# Side-chain swaps in an antibody against a bacterial nucleotidyltransferase

The target, a nucleotidyltransferase from an Acidimicrobiales bacterium, possibly just one domain: MSRIDAQKAQLQKARDFLDRILNSEENEIQRAAAIQAFEVGFELAWKYLKNLVEENGTLVASPKSVFREAAKQGLLESPEVWFDFLIARNNTVHTYIEDLANEVYKFIRISFLDELDKLIRIEI

The starting antibody Fv: VH: EVQLVQSGAEVKKPGSSVKVSCKASGYKFILPNIHWVRQAPGQSLEWIGYIYSDKDYTDYNQKFKNRATLTVDNPTNTAYMELSSLRSEDTAFYYCVNKIFYLSYWGQGTLVTVSS VL: DIQLTQSPSTLSASVGDRVTITCRASESLSRDGQNYFTWFQQKPGKAPKLLMYAVSELKSGVPSRFSGSGSGTEFTLTISSLQPDDFATYYCQQSYSGRWSFGQGTKVEVK

The site was mostly helical, with a hydrophobic patch around F83, I87, F107 and I110, bordered by charges such as K64, E80, D84, D114 and K118. Antibody residues here are marked VH or VL, unmarked residues belong to the target, and numbering runs sequentially along each chain.

All structures and changes in binding were computed, not measured. Each mutant was compared with the working design, the best so far, which at first was the starting Fv.

## VL R31→Y

We began in CDR-L1, where VL R31 formed a salt bridge with D114. The mutant underperformed badly in silico and could not be placed reliably on the target. This version of the loop may have needed a positive charge near D114.

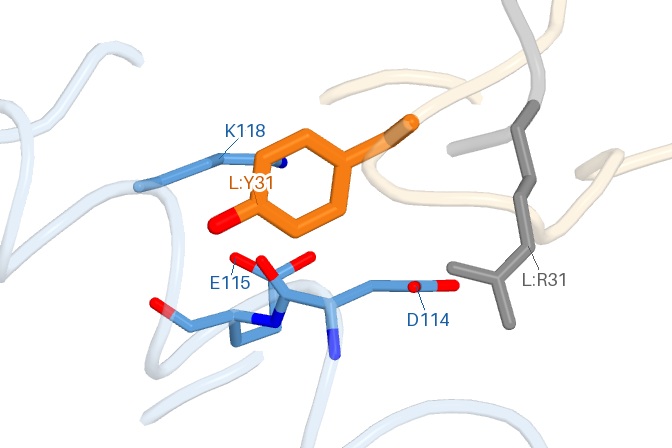
VL R31→Y near D114, E115 and K118, overlaid on the earlier pose, with the old side chain gray, the new one orange and target residues blue. These views use one predicted model apiece and draw its polar contacts as dashes; the discussion ignores those that don't recur across predictions.

## VH L31→Y

In CDR-H1, VH L31 only grazed I87. Tyrosine there underperformed in silico. The ring did pack on I87, and VL E57 reached I110, so the contacts left the decline unexplained.

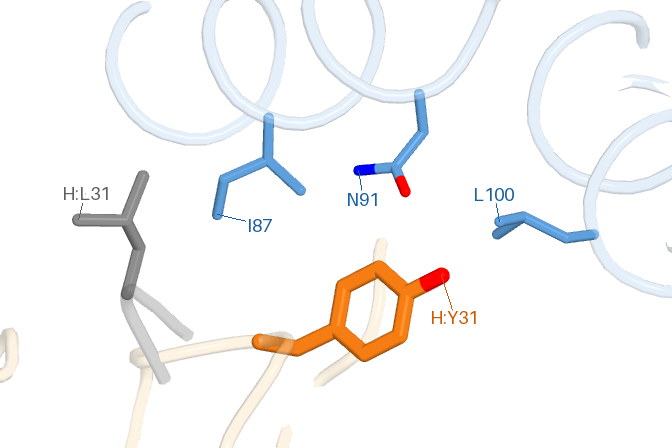
VH L31→Y near I87, N91 and L100, with the old binder overlaid on the new pose.

## VH Y52→M

VH Y52, in CDR-H2, lay against K64 and F83. The methionine mutant underperformed in silico. It kept F83 but lost K64, while VH F29 picked up L100. A flexible chain probably covered this surface less well than a flat ring.

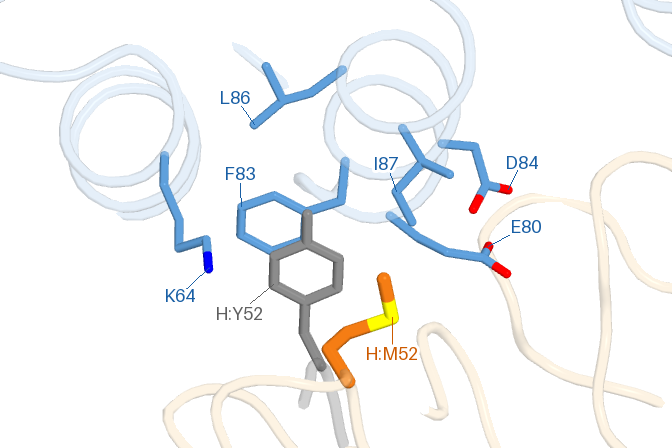
VH Y52→M among K64, E80 and F83.

## VH D56→Y and VL A54→D

VH D56 had no lasting partner, while VL A54, in CDR-L2, rested on I110. Together the swaps underperformed severely in silico, leaving no dependable pose. A carboxylate against isoleucine could have been costly, though either swap might have been responsible.

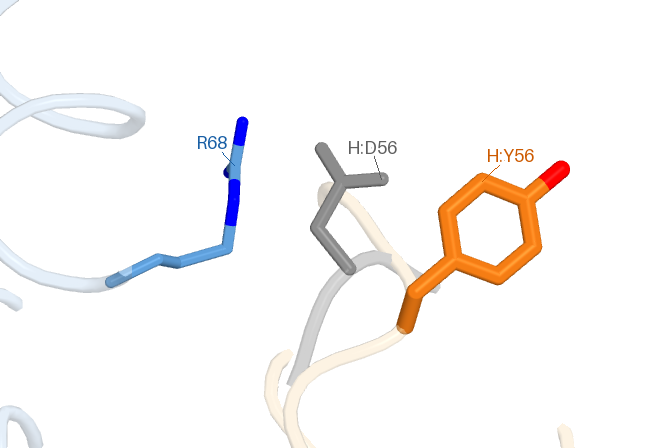
VH D56→Y near R68, overlaid on the earlier pose.

## VH Y52→M and VL N35→H

The swap of VH Y52, which touched K64 and F83, returned with a companion. VL N35 packed on I110 and hydrogen-bonded to its backbone and to D114. In silico, the pair underperformed. Methionine touched E80 and F83, and histidine kept the packing but neither hydrogen bond. Since methionine had already fallen short alone, histidine's share was unclear.

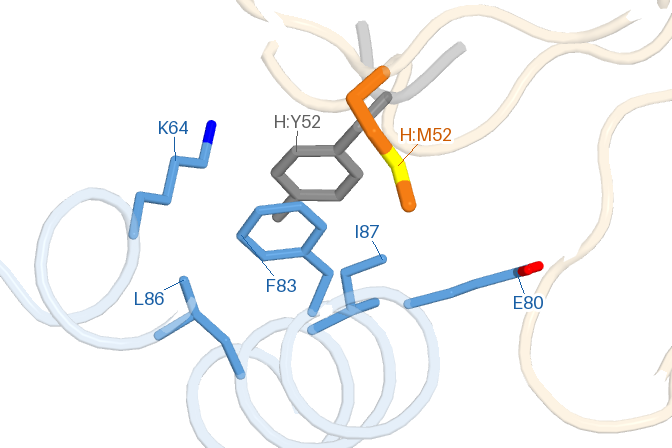
VH Y52→M in the double mutant, beside K64, E80 and F83.

## VH Y27→R and VH Y102→N

VH Y27 leaned on the target's Y96. VH Y102, in CDR-H3, covered F107 and I110 and hydrogen-bonded to S111. This mutant underperformed by a wide margin in silico, and its placement was uncertain. Trading two packing rings for polar side chains plausibly removed too much hydrophobic contact.

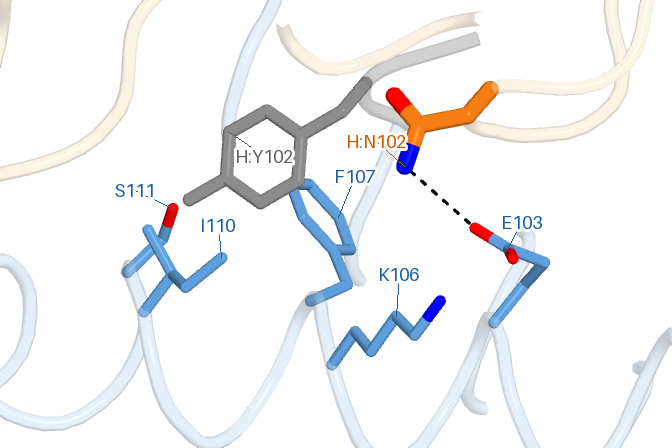
VH Y102→N near F107, I110 and S111.

## VH N33→L and VH D56→G

VH N33 packed against E80 and hydrogen-bonded to it, whereas VH D56 had no regular contact. Here the mutant greatly underperformed in silico, with no trustworthy pose. Leucine could offer E80 no hydrogen bond, and glycine may have loosened CDR-H2, but the effects could not be separated.

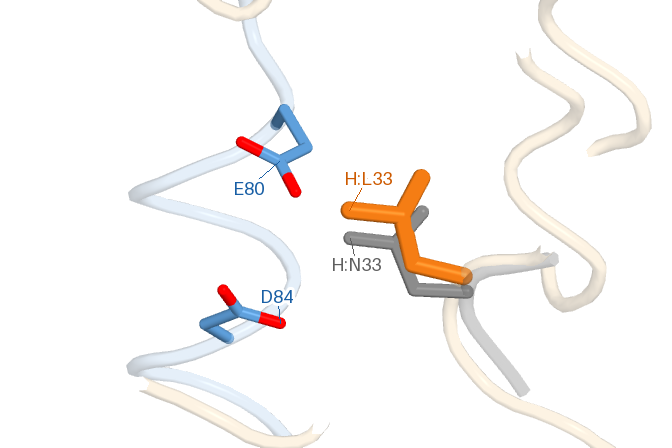
VH N33→L near E80 and D84, overlaid on the earlier pose.

## VH Y57→L

Back in CDR-H2, VH Y57 spanned R68, P79 and F83. Leucine underperformed sharply in silico, and no convincing complex emerged. Hydrophobicity alone seemed insufficient where a broad ring had lain across proline and phenylalanine.

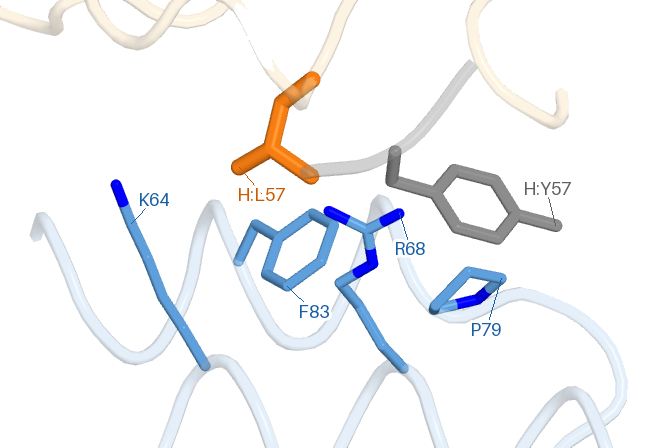
VH Y57→L beside R68, P79 and F83.

## VH L103→Y and VL N35→S

VH L103 packed on E103, and VL N35 held I110 and D114. The combination underperformed heavily in silico. Tyrosine still met E103, but serine merely brushed I110 and S111. Serine may have been too short for asparagine's hydrogen bonds, although the bulkier tyrosine could also have contributed.

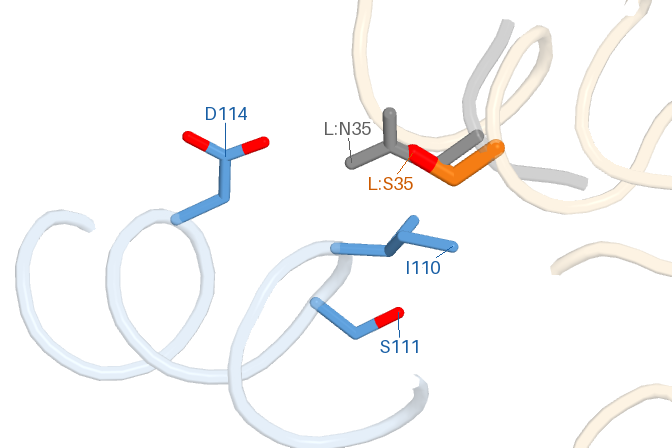
VL N35→S near I110, S111 and D114.

## VH K99→E

VH K99, in CDR-H3, made salt bridges with both E80 and D84. Reversing its charge gave a mutant that underperformed drastically in silico and had no settled pose. The likely cause was repulsion among three carboxylates.

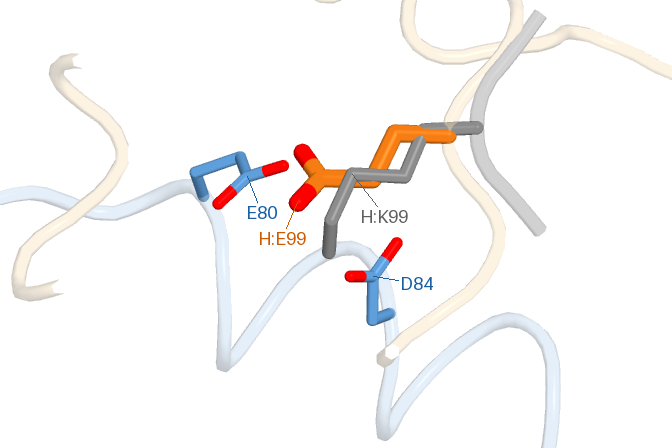
VH K99→E facing E80 and D84, overlaid on the earlier pose.

## VH Y102→M

This swap singled out VH Y102, the partner of F107, I110 and S111. In silico it underperformed by a long way. Methionine preserved the packing but not the hydrogen bond to S111, and VL R31 lost its bridge to D114. The ring and hydroxyl together may have helped position the neighboring light chain.

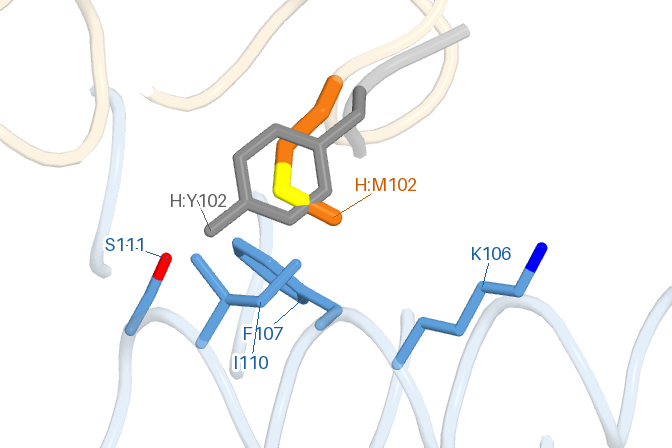
VH Y102→M against F107, I110 and S111.

## VH N33→T and VL Y36→D

VH N33 hydrogen-bonded to E80, while VL Y36 skimmed V81, F107 and S111. The pair fell far behind, underperforming in silico. Threonine only grazed D84, aspartate found no stable partner, and VL Y96 lost its hydrogen bond to K118. Losing the E80 bond or adding acid to an acidic neighborhood could each have hurt.

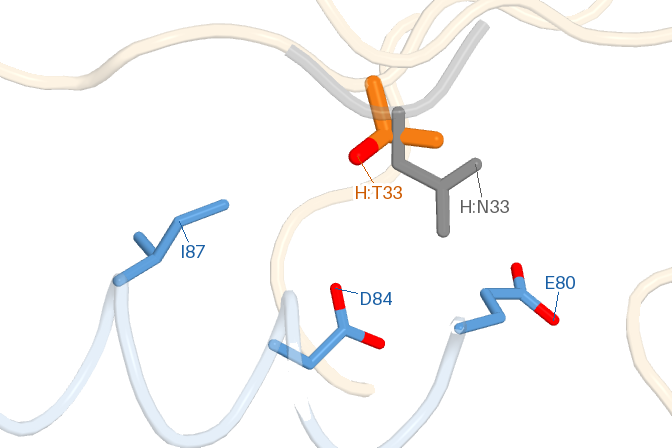
VH N33→T near E80, D84 and I87.

## VL D32→G and VL Y36→V

VL D32 packed on K118 and formed a salt bridge with it, but also sat near the like-charged D114. VL Y36 lightly touched V81, F107 and S111. This mutant outperformed the working design in silico and replaced it, carrying both swaps forward.

Glycine scarcely touched K118, and valine made no consistent contact. The gains lay elsewhere: VL R31 left D114 for a salt bridge with E77 and a backbone hydrogen bond to K118, and VH N33 bonded to D84. VL Y96, meanwhile, let go of K118. Less repulsion and less bulk perhaps let CDR-L1 resettle, but neither swap was tested alone.

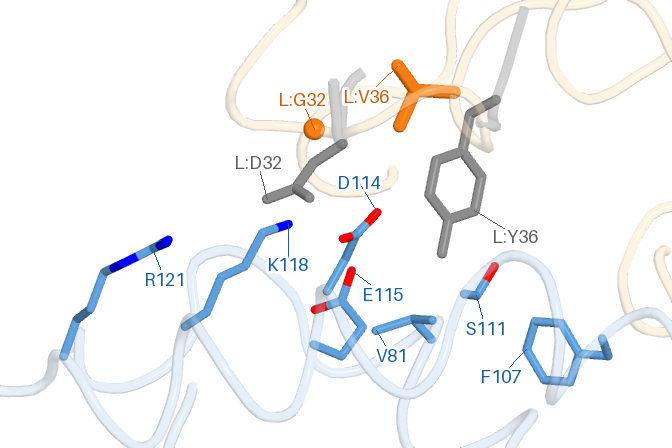
VL D32→G and VL Y36→V, with V81, F107, S111, D114 and K118.

## VH K55→F

VH K55, in CDR-H2, had no steady hold on the target. Phenylalanine outperformed it in silico, and the swap joined the working design.

The ring packed on K64, F83, L86 and I87. VH Y52 gained packing on E80 and a hydrogen bond to D84, and VH F29 reached L100, although VH N33 and VH H35 lost their bonds to D84 and E80, respectively. An idle lysine had apparently given way to a side chain that could cover exposed hydrophobic surface.

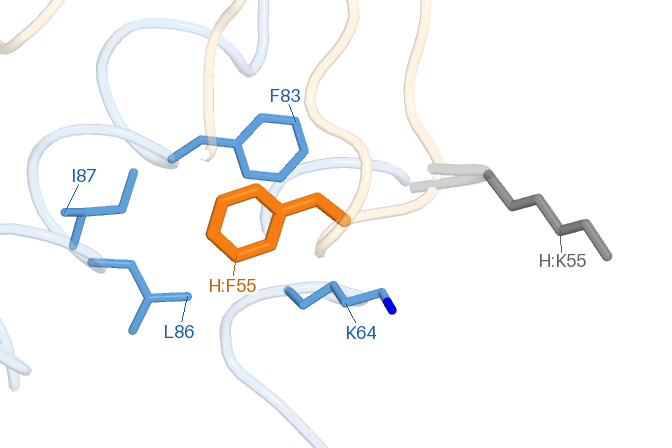
VH K55→F with K64, F83, L86 and I87, with the old binder overlaid on the new pose.

## VL S97→G

In CDR-L3, VL S97 hydrogen-bonded to S78 through its backbone. The mutant roughly matched the working design in silico and was not adopted. Glycine made the same bond, suggesting that the side chain mattered little.

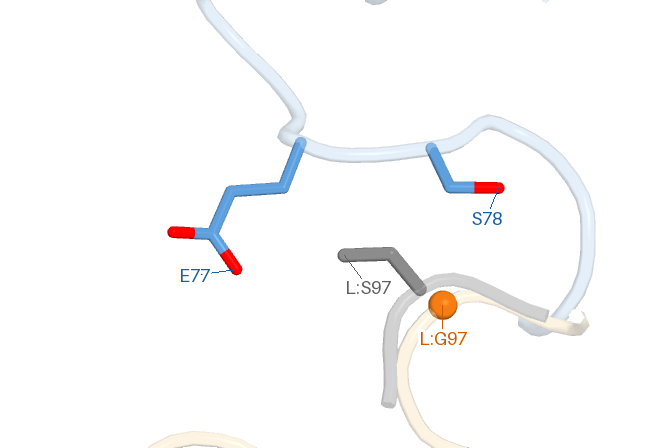
VL S97→G beside E77 and S78.

## VL R31→Y and VL N35→H

By now VL R31 engaged E77 and K118, and VL N35 packed on I110 and bonded to its backbone. In silico the pair came out about level, so the working design stood. Tyrosine lost the salt bridge but kept the backbone bond to K118 and packed against it. Histidine moved to S111 and hydrogen-bonded to E115. New contacts may have offset old ones. Both swaps had appeared in weaker mutants earlier, so context seemed to matter.

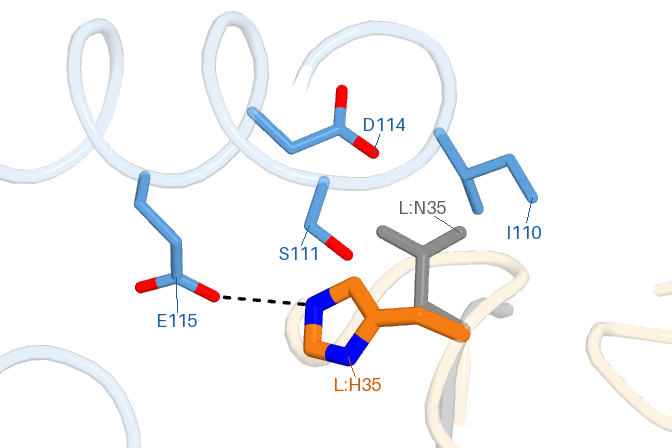
VL N35→H near I110, S111 and E115.

## VH K99→G and VL N35→V

VH K99 still bridged E80 and D84, and VL N35 still held I110. The mutant underperformed in silico. Neither replacement kept a contact. VH I100 gained I87, but VH F101 slipped off D84 and E103, and VH Y102 lost its hydrogen bond to S111. Leaving the acidic pair without its lysine probably contributed, though valine may have too.

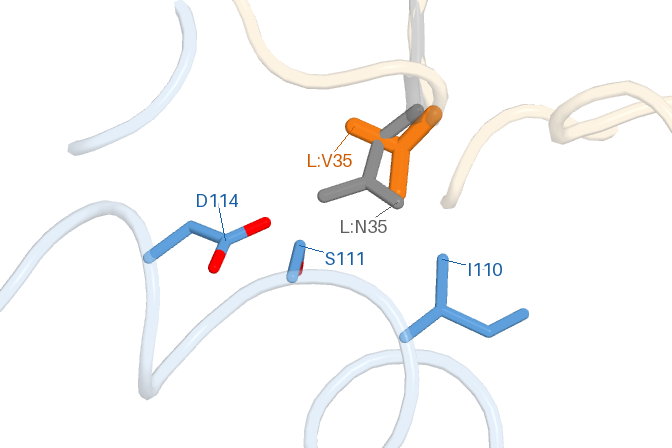
VL N35→V near I110, S111 and D114.

## What the predictions favored

The best design overall combined VL D32→G, VL Y36→V and VH K55→F. It far outperformed the start in silico, with a confidently predicted interface.

Its sequence: VH: EVQLVQSGAEVKKPGSSVKVSCKASGYKFILPNIHWVRQAPGQSLEWIGYIYSDFDYTDYNQKFKNRATLTVDNPTNTAYMELSSLRSEDTAFYYCVNKIFYLSYWGQGTLVTVSS VL: DIQLTQSPSTLSASVGDRVTITCRASESLSRGGQNVFTWFQQKPGKAPKLLMYAVSELKSGVPSRFSGSGSGTEFTLTISSLQPDDFATYYCQQSYSGRWSFGQGTKVEVK

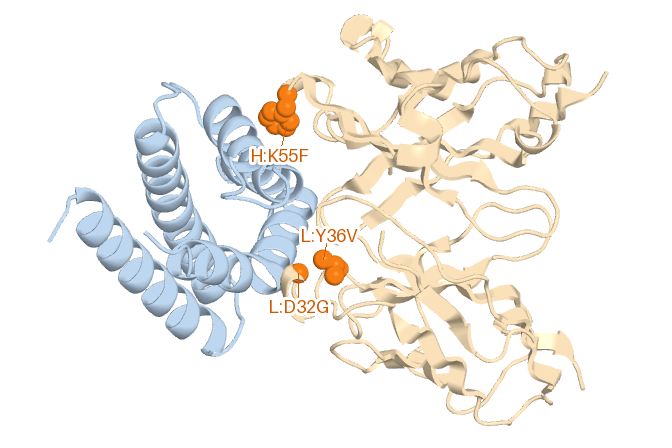
The final complex, with the target pale blue, the binder pale orange and the changed side chains as orange spheres.

The predictions favored aromatic rings on the hydrophobic patch: VH F55, VH Y52 and VH Y57 around F83, and VH Y102 on F107 and I110, with its hydroxyl available to S111. VH F101, never swapped, spanned I87, A88, V104 and F107. The acidic pair E80 and D84 was best served by a positive charge at VH 99, with hydrogen-bond donors nearby.

The light chain appeared more adaptable. Smaller, neutral residues at VL 32 and VL 36 were favored as a pair, VL 97 needed only its backbone, and the reworked loop tolerated a joint change at VL 31 and VL 35.

The predictions argued against an acid at VH 99 and against aliphatic replacements for the tyrosines at VH 52, VH 57 and VH 102. Added bulk was not enough in itself, as tyrosine at VH 31 showed. The ring that improved predicted binding replaced an unengaged side chain within reach of a broad hydrophobic surface.